Researcher: The target is a Bacillus cytoplasmic protein.

Target sequence: MSKRQYNFSIDEPIFKLFKEKCPARLQNKMIQKAIPNLLEQKEIDFWKFRREVRKPLSCPFRLDIENSNTLDRLVEKYAVKGNKLNRSVIMEYVLYQIATGEIEQRESKIKTYYIEEYVHEEIQKYLVGEHLNHAIETFVLEYYEKIQSETSSLKSPQKKHQLSTYFDVRVSNKLKDIANDHVPKLSETMVFRDMTRQFVIHLQEKKIAEIKKEIQHQILILQDLGEDPKAFLKKLIDEEGL

Starting minibinder: SREEIKREYQKMSDEELVDLFARFWDQVRALTSSPDRGSSPTLGATLFTLQLMNIIIEVLKEQA

In silico complex, binder last:
Amino acid sequence: MSKRQYNFSIDEPIFKLFKEKCPARLQNKMIQKAIPNLLEQKEIDFWKFRREVRKPLSCPFRLDIENSNTLDRLVEKYAVKGNKLNRSVIMEYVLYQIATGEIEQRESKIKTYYIEEYVHEEIQKYLVGEHLNHAIETFVLEYYEKIQSETSSLKSPQKKHQLSTYFDVRVSNKLKDIANDHVPKLSETMVFRDMTRQFVIHLQEKKIAEIKKEIQHQILILQDLGEDPKAFLKKLIDEEGL
Amino acid sequence: SREEIKREYQKMSDEELVDLFARFWDQVRALTSSPDRGSSPTLGATLFTLQLMNIIIEVLKEQA
């Protein structure tokens, strides 16, 4: 994943506090992890901590292209006429939250894994515009428990995708524990391949549950509008519990 | 794409859309009853069919 340098207008006291409170080795990792988490929140007041009279500095940060895109999505989601929301406002908010401990500082390391190309393509289908490392961290730490694939199927694939990015160190620790406990013993990347196959299924199941709920809700709306052809749809949903 | 499919459904009558929804419903029942219903390919097919059903409902709402 390519990183690029971006400049942000940050109020000097917030920038200095961030540099003071966040160890240099964690600064980029914490920023990169915090940005996608903002998409999961329902409402955010990005101006909560802004001073009326600011001392802006041009502050460079290196971001993955996907995190840069996420900042743009957040601007689109929260911008209204007159509020002047931009990427720098969001970044300043992130720096303040890290500096004050609102976001827990956790160690992350670059890891490289090789997965089947078809698995990568399936993940991309269901995880459009979201940060892969965050979604995988959540899945591994909260849901992944054990190998389900046949060992022979976990060998290095002919067509593979190289995934190299930051992960919470607990991800690698958990995968290593599973690898070492398995008989026969597996490599960490073999466990990661099994994990990503299960992750695809997890994403599919989440999307199915979401769309079933949406369909049920929409059919109730149609029924309330009094449309006769739509009464059949209600019967179908009730009989099967769609 | 989703937008292309929606434009096709917007050309259909309410009765045609309800009939198509019923056929997709039968497809979902078949997929979720199969022995491989938990496999990634089968879950993918289930999800796609449900997405088409959701588009039909969206069009029916707009035509009401």
């Amino acid at each position: 994943m390519s990183k690029r340098q971006y400049n942000f207008s940050i109020d000097e006291p917030i920038f200095k506090l961030f540099k003071e409170k966040c160890p240099a080795r964690l600064q980029n990792k914490m920023i990169q992890k915090a940005i996608p988490n903002l998409l999961e929140q329902k409402e955010i007041d990005f101006w909560k901590f802004r001073r009326e009279v600011r001392k802006p500095l041009s502050c460079p940060f290196r971001l993955d292209i996907e995190n840069s895109n996420t900042l743009d999505r957040l601007v689109e989601k929260y911008a209204v006429k007159g509020n002047k929301l931009n990427r720098s406002v969001i970044m300043e908010y992130v720096l303040y939250q890290i500096a004050t401990g609102e976001i827990e500082q956790r160690e992350s390391k670059i890891k490289t894994y090789y997965i089947e190309e078809y698995v990568h393509e399936e993940i991309q289908k269901y995880l459009v515009g979201e940060h892969l490392n965050h979604a995988i961290e959540t899945f591994v730490l909260e849901y992944y428990e054990k190998i389900q694939s046949e060992t022979s199927s976990l060998k290095s694939p002919q067509k593979k995708h190289q995934l190299s990015t930051y992960f919470d160190v607990r991800v690698s620790n958990k995968l290593k524990d599973i690898a070492n406990d398995h008989v026969p013993k597996l490599s960490e990347t073999m466990v990661f391949r099994d994990m990503t196959r299960q992750f695809v299924i997890h994403l599919q199941e989440k999307k199915i549950a979401e769309i079933k709920k949406e369909i049920q809700h929409q059919i109730l709306i149609l029924q309330d509008l009094g449309e006769d052809p739509k009464a059949f749809l209600k019967k179908l949903i009730d009989e099967e519990g769609l | 794409s989703r937008e292309e499919i929606k434009r096709e459904y917007q050309k259909m009558s309410d009765e045609e859309l309800v009939d198509l929804f019923a056929r997709f419903w039968d497809q979902v029942r078949a997929l979720t009853s199969s022995p491989d219903r938990g496999s990634s390919p089968t879950l993918g097919a289930t999800l796609f069919t449900l997405q088409l059903m959701n588009i039909i409902i969206e069009v029916l709402k707009e035509q009401a």

Modeller: All structures and binding outcomes here are computed predictions, not measurements.

Researcher: Binder A22 grazes target F232 and L236, while binder L43 rests against target I201, Q204, E205 and I208. Is the effect of A22->L + L43->M on affinity positive, negative, or null?

Modeller: Strongly negative, as predicted. The binder cannot be placed reliably, and neither mutation can be blamed alone.

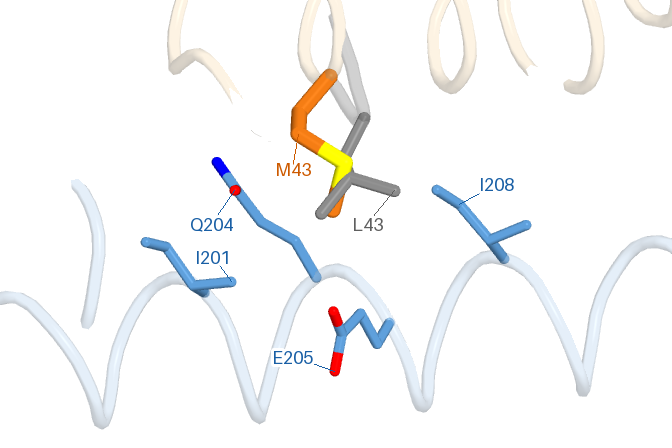
L43->M beside target I201, Q204, E205 and I208, with the old side chain gray, the new orange and target residues blue. In every panel, a dashed line is a polar contact in that particular model; the description keeps to bonds found in a majority of the models.

Researcher: Tell me if L43->F alone, replacing that same leucine, compromises binding.

Modeller: No, predicted binding is about the same, so the template stays. The ring meets target Y126, Q204 and I208. Binder R37 gains a salt bridge to target E205, and hydrogen bonding to target Q204 passes from binder S40 to G38, so gains may offset losses.

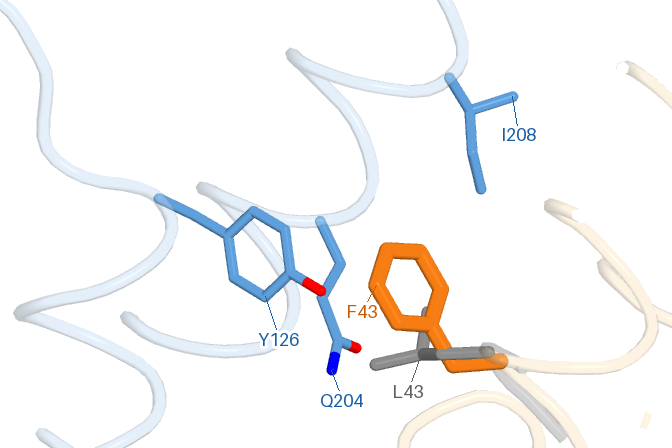
L43->F with target Y126, Q204 and I208.

Researcher: Binder L47 touches target Y126, K207 and I208; binder K61 hydrogen-bonds to target Q218 and touches L222. For L47->H + K61->S, which way does binding move?

Modeller: Downward: predicted binding deteriorates, with no dependable placement. Polar histidine and short serine may both sacrifice packing.

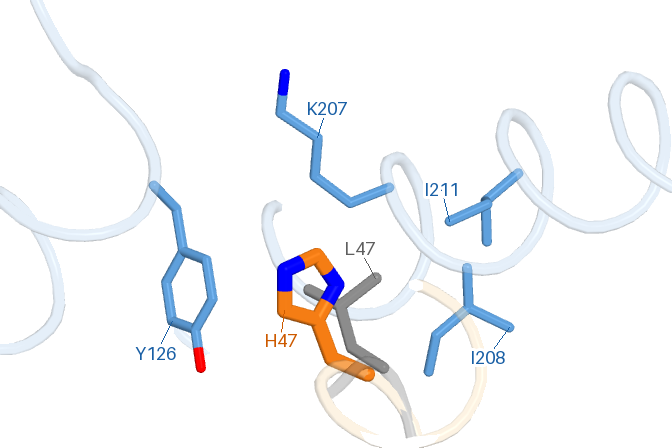
L47->H with target Y126, K207, I208 and I211.

Researcher: Binder Q51 contacts target I211, and the binder's terminal A64 contacts target E227. Does Q51->F + A64->L bring stronger binding than the template's?

Modeller: No, modelled binding weakens greatly. The larger side chains might crowd the interface, but the complex is too uncertain to tell.

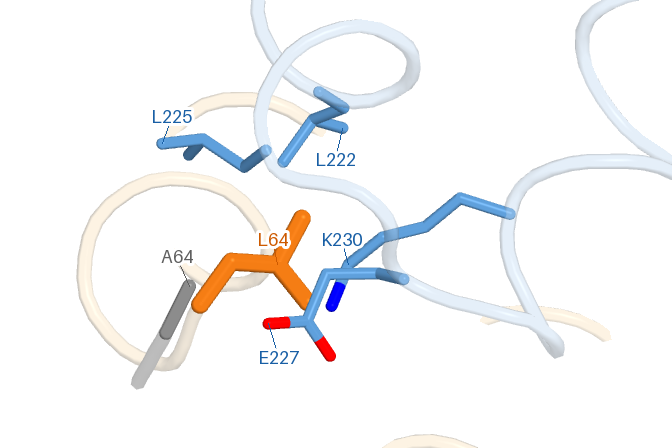
A64->L with target L222, L225, E227 and K230.

Researcher: Binder S40, in helix 3, hydrogen-bonds to target Q204 through backbone and side chain. Is S40->P likely to harm binding?

Modeller: Yes, it is predicted to be very harmful, leaving no trustworthy arrangement. Proline lacks both the hydroxyl and the backbone NH, which probably disrupts that bonding.

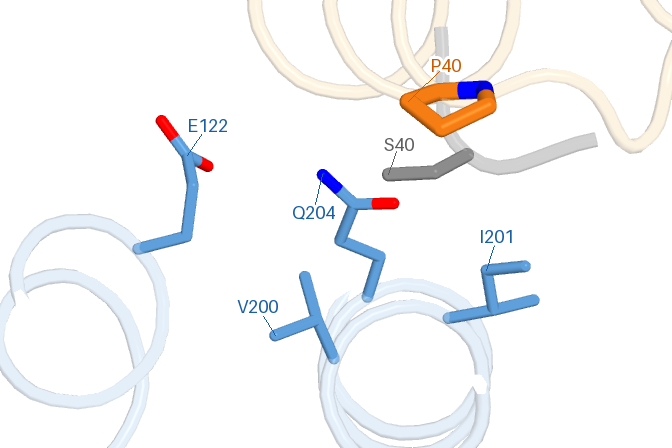
S40->P with target E122, V200, I201 and Q204.

Researcher: Back at binder L43, against target I201, Q204, E205 and I208, does L43->Y strengthen or weaken the complex?

Modeller: It weakens the predicted complex sharply, and the new contacts are unclear. Since phenylalanine is tolerated, the likely problem is accommodating tyrosine's extra hydroxyl.

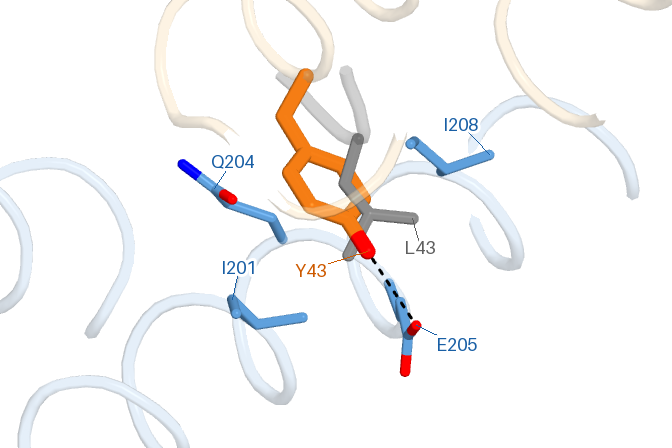
L43->Y with target I201, Q204, E205 and I208.

Researcher: Binder V18, in helix 2, leans on target P229, and binder A64 on target E227. Is the effect of V18->I + A64->E positive, negative, or null?

Modeller: Negative for predicted affinity, with no reliable binding geometry. The glutamate might repel target E227, though the bulkier isoleucine could also contribute.

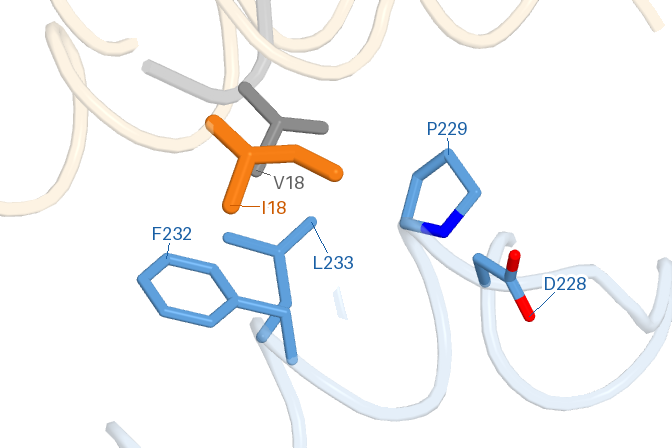
V18->I with target D228, P229, F232 and L233.

Researcher: G38, in a binder loop, only brushes target I201. Tell me if G38->V compromises binding.

Modeller: Yes, predicted binding is severely compromised, and the binder's position becomes uncertain. Contacts don't explain this; the loop may need a backbone shape that favors glycine.

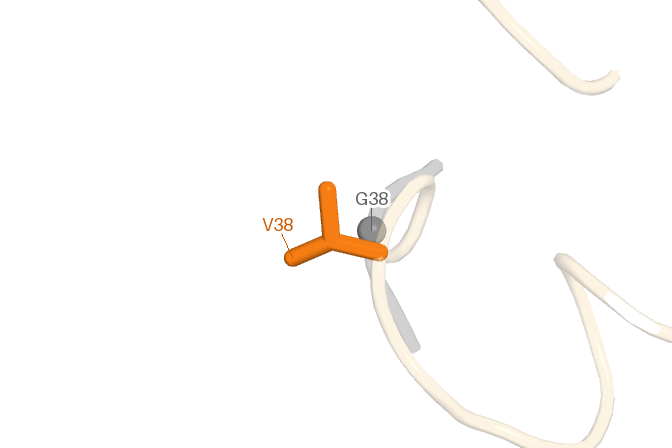
G38->V, with no target residue near enough to draw.

Researcher: Binder I57, in helix 3, lies against target I215, Q218 and I219. For I57->L, indicate the direction of any change.

Modeller: Upward: predicted binding improves, and this design becomes the template. Leucine keeps those partners and adds target L222, while binder W25 and A64 gain target G241 and L225, respectively. Branching farther from the backbone probably suits this hydrophobic patch.

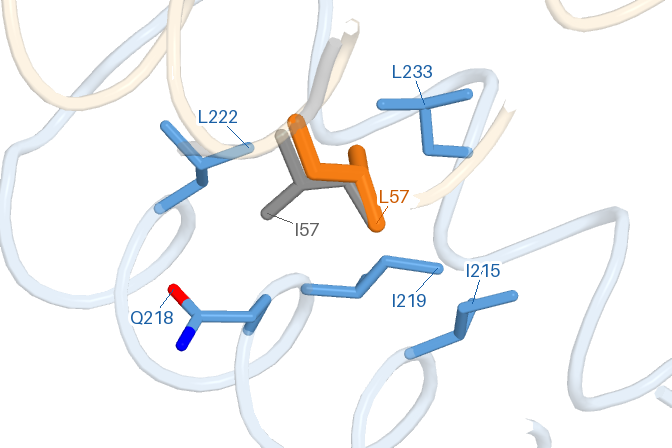
I57->L with target I215, Q218, I219, L222 and L233.

Researcher: Binder L57 now spans that patch, while binder K61 hydrogen-bonds to target Q218 and touches I221. Does L57->V + K61->W give stronger binding than the template?

Modeller: No, computed binding weakens. Valine retains only target Q218 and I219; tryptophan meets target I221, L222 and L225 but loses the hydrogen bond. Either valine's shorter reach or tryptophan's bulk could be responsible.

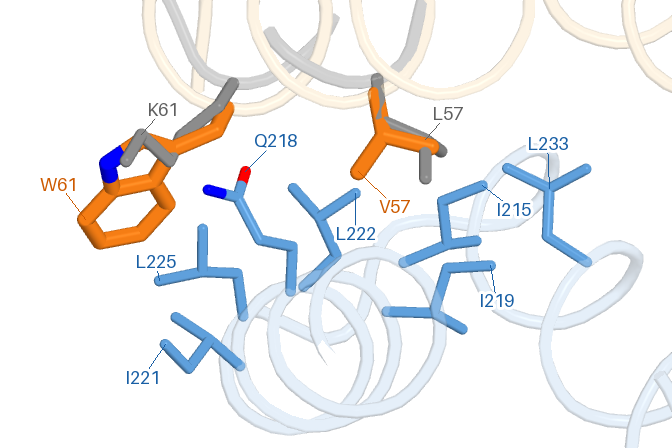
L57->V + K61->W with target I215, Q218, I219, I221, L222, L225 and L233.

Researcher: Binder L47 sits against target Y126, K207 and I208, and binder K61 against target Q218 and I221. Is L47->V + K61->I likely to be harmful?

Modeller: No, it is predicted to be highly beneficial, and both mutations join the template. Valine keeps leucine's partners, while isoleucine trades the hydrogen bond for packing against target Q218, I221 and L222. Compact hydrophobic side chains may fit more snugly, but their contributions cannot be separated.

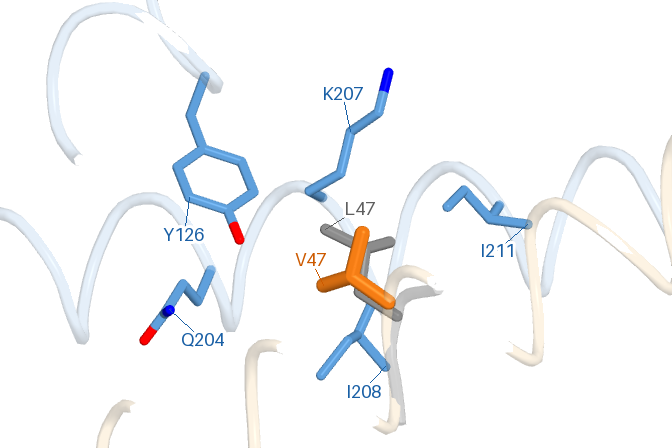
L47->V with target Y126, Q204, K207, I208 and I211.

Researcher: Binder T32, in helix 2, has no consistent target partner. Does T32->E strengthen or weaken the complex?

Modeller: It strengthens the modelled complex and is carried forward. Glutamate forms a salt bridge with target K212, probably because it supplies both the reach and the negative charge that threonine lacks.

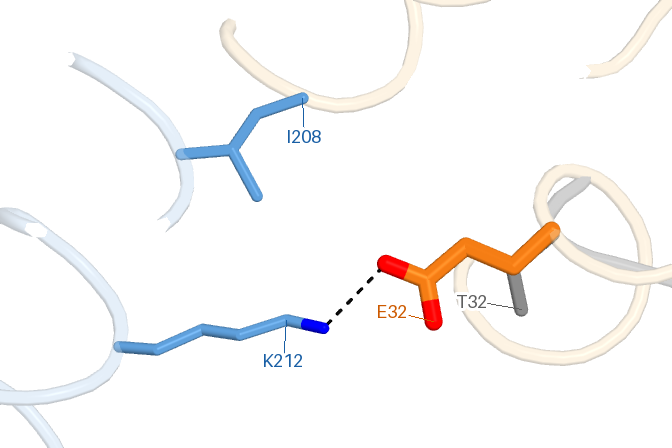
T32->E with target I208 and K212.

Researcher: Binder V47 nestles against target Y126, K207 and I208. Is the effect of V47->T positive, negative, or null?

Modeller: Negative: predicted affinity falls. Of those target partners, threonine keeps only Y126. It resembles valine in shape but swaps a methyl for a hydroxyl, suggesting this site prefers a nonpolar surface.

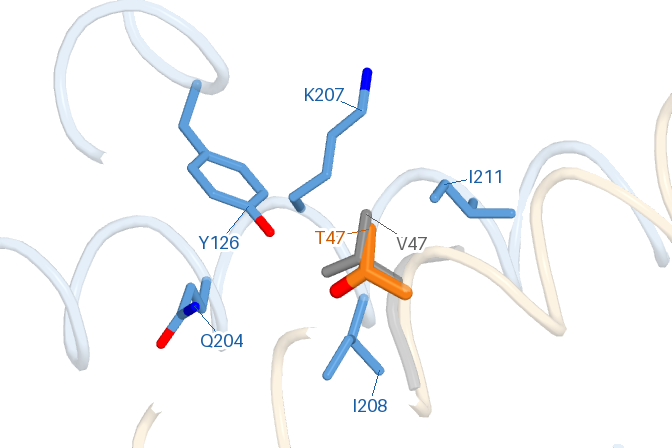
V47->T with target Y126, Q204, K207, I208 and I211.

Researcher: Binder I61 contacts target Q218, I221 and L222. Tell me if I61->F compromises binding.

Modeller: Yes, predicted binding is compromised. The ring keeps target I221 and L222 but loses Q218, and binder Q51 loses target I211. A flat aromatic probably fits less well than isoleucine.

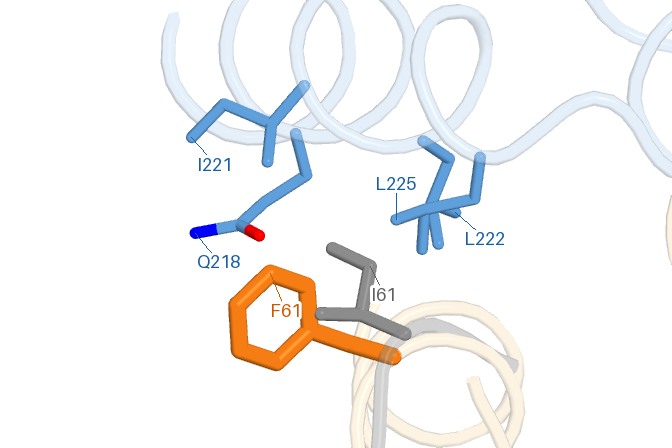
I61->F with target Q218, I221, L222 and L225.

Researcher: Binder R29 forms a salt bridge with target E240, and binder M53 touches target I215. For R29->E + M53->E, which way does binding move?

Modeller: There is no clear predicted change, so the template stays. Binder E29 now faces a like charge in target E240, while binder E53 still touches target I215. A new backbone hydrogen bond between binder N54 and target Q218 may compensate, but the contacts don't fully explain the tolerance.

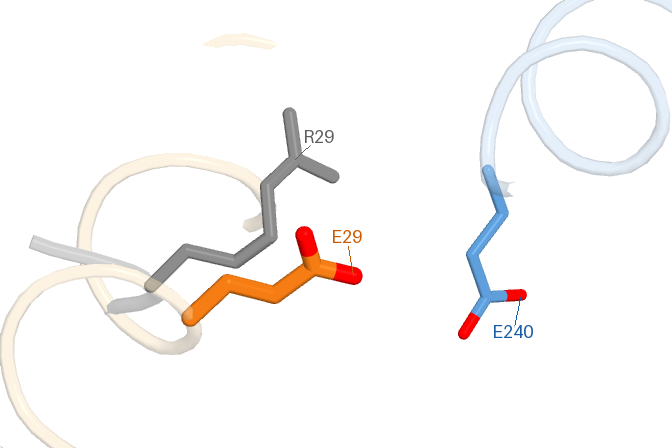
R29->E with target E240.

Researcher: Which design is best overall?

Modeller: The one carrying T32->E + L47->V + I57->L + K61->I. It is predicted to bind far better than the start, with a confidently modelled interface.

Its sequence: SREEIKREYQKMSDEELVDLFARFWDQVRALESSPDRGSSPTLGATVFTLQLMNIILEVLIEQA

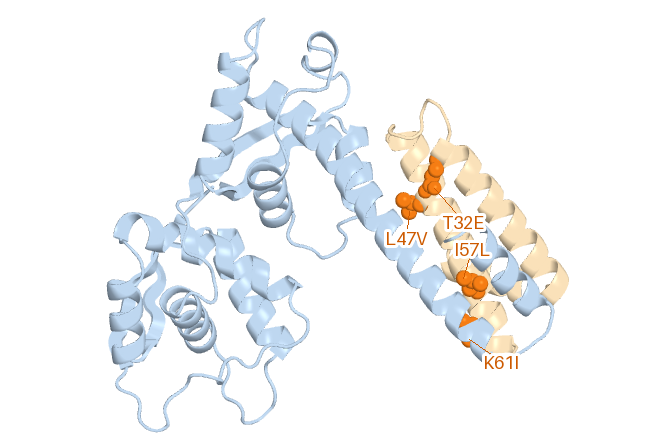
The whole final complex, target pale blue and binder pale orange, with side chains that differ from the start as orange spheres.

Researcher: What does this target want from a binder?

Modeller: The predictions favor a hydrophobic stripe along binder helix 3, where L43, V47, L50, L57 and I61 follow the target from I201 to L222. Leucine is preferred at 57, valine over threonine at 47, and isoleucine over phenylalanine at 61; position 43 accepts leucine or phenylalanine. From binder helix 2, nonpolar V18, F21 and W25 cover target P229, L233, L236 and I237.

Around that core, they favor binder E32 paired with target K212, binder S40 hydrogen-bonded to target Q204, and glycine at binder position 38. The binder's R29 salt bridge appears dispensable, at least alongside M53->E.

They disfavor valine at binder position 38, proline at 40, tyrosine at 43 and, probably, polar side chains at 47 or aromatics at 61 generally. Larger residues at 18, 22, 51 and 64 fare poorly too, but appear only in paired mutations, so that warning is less certain.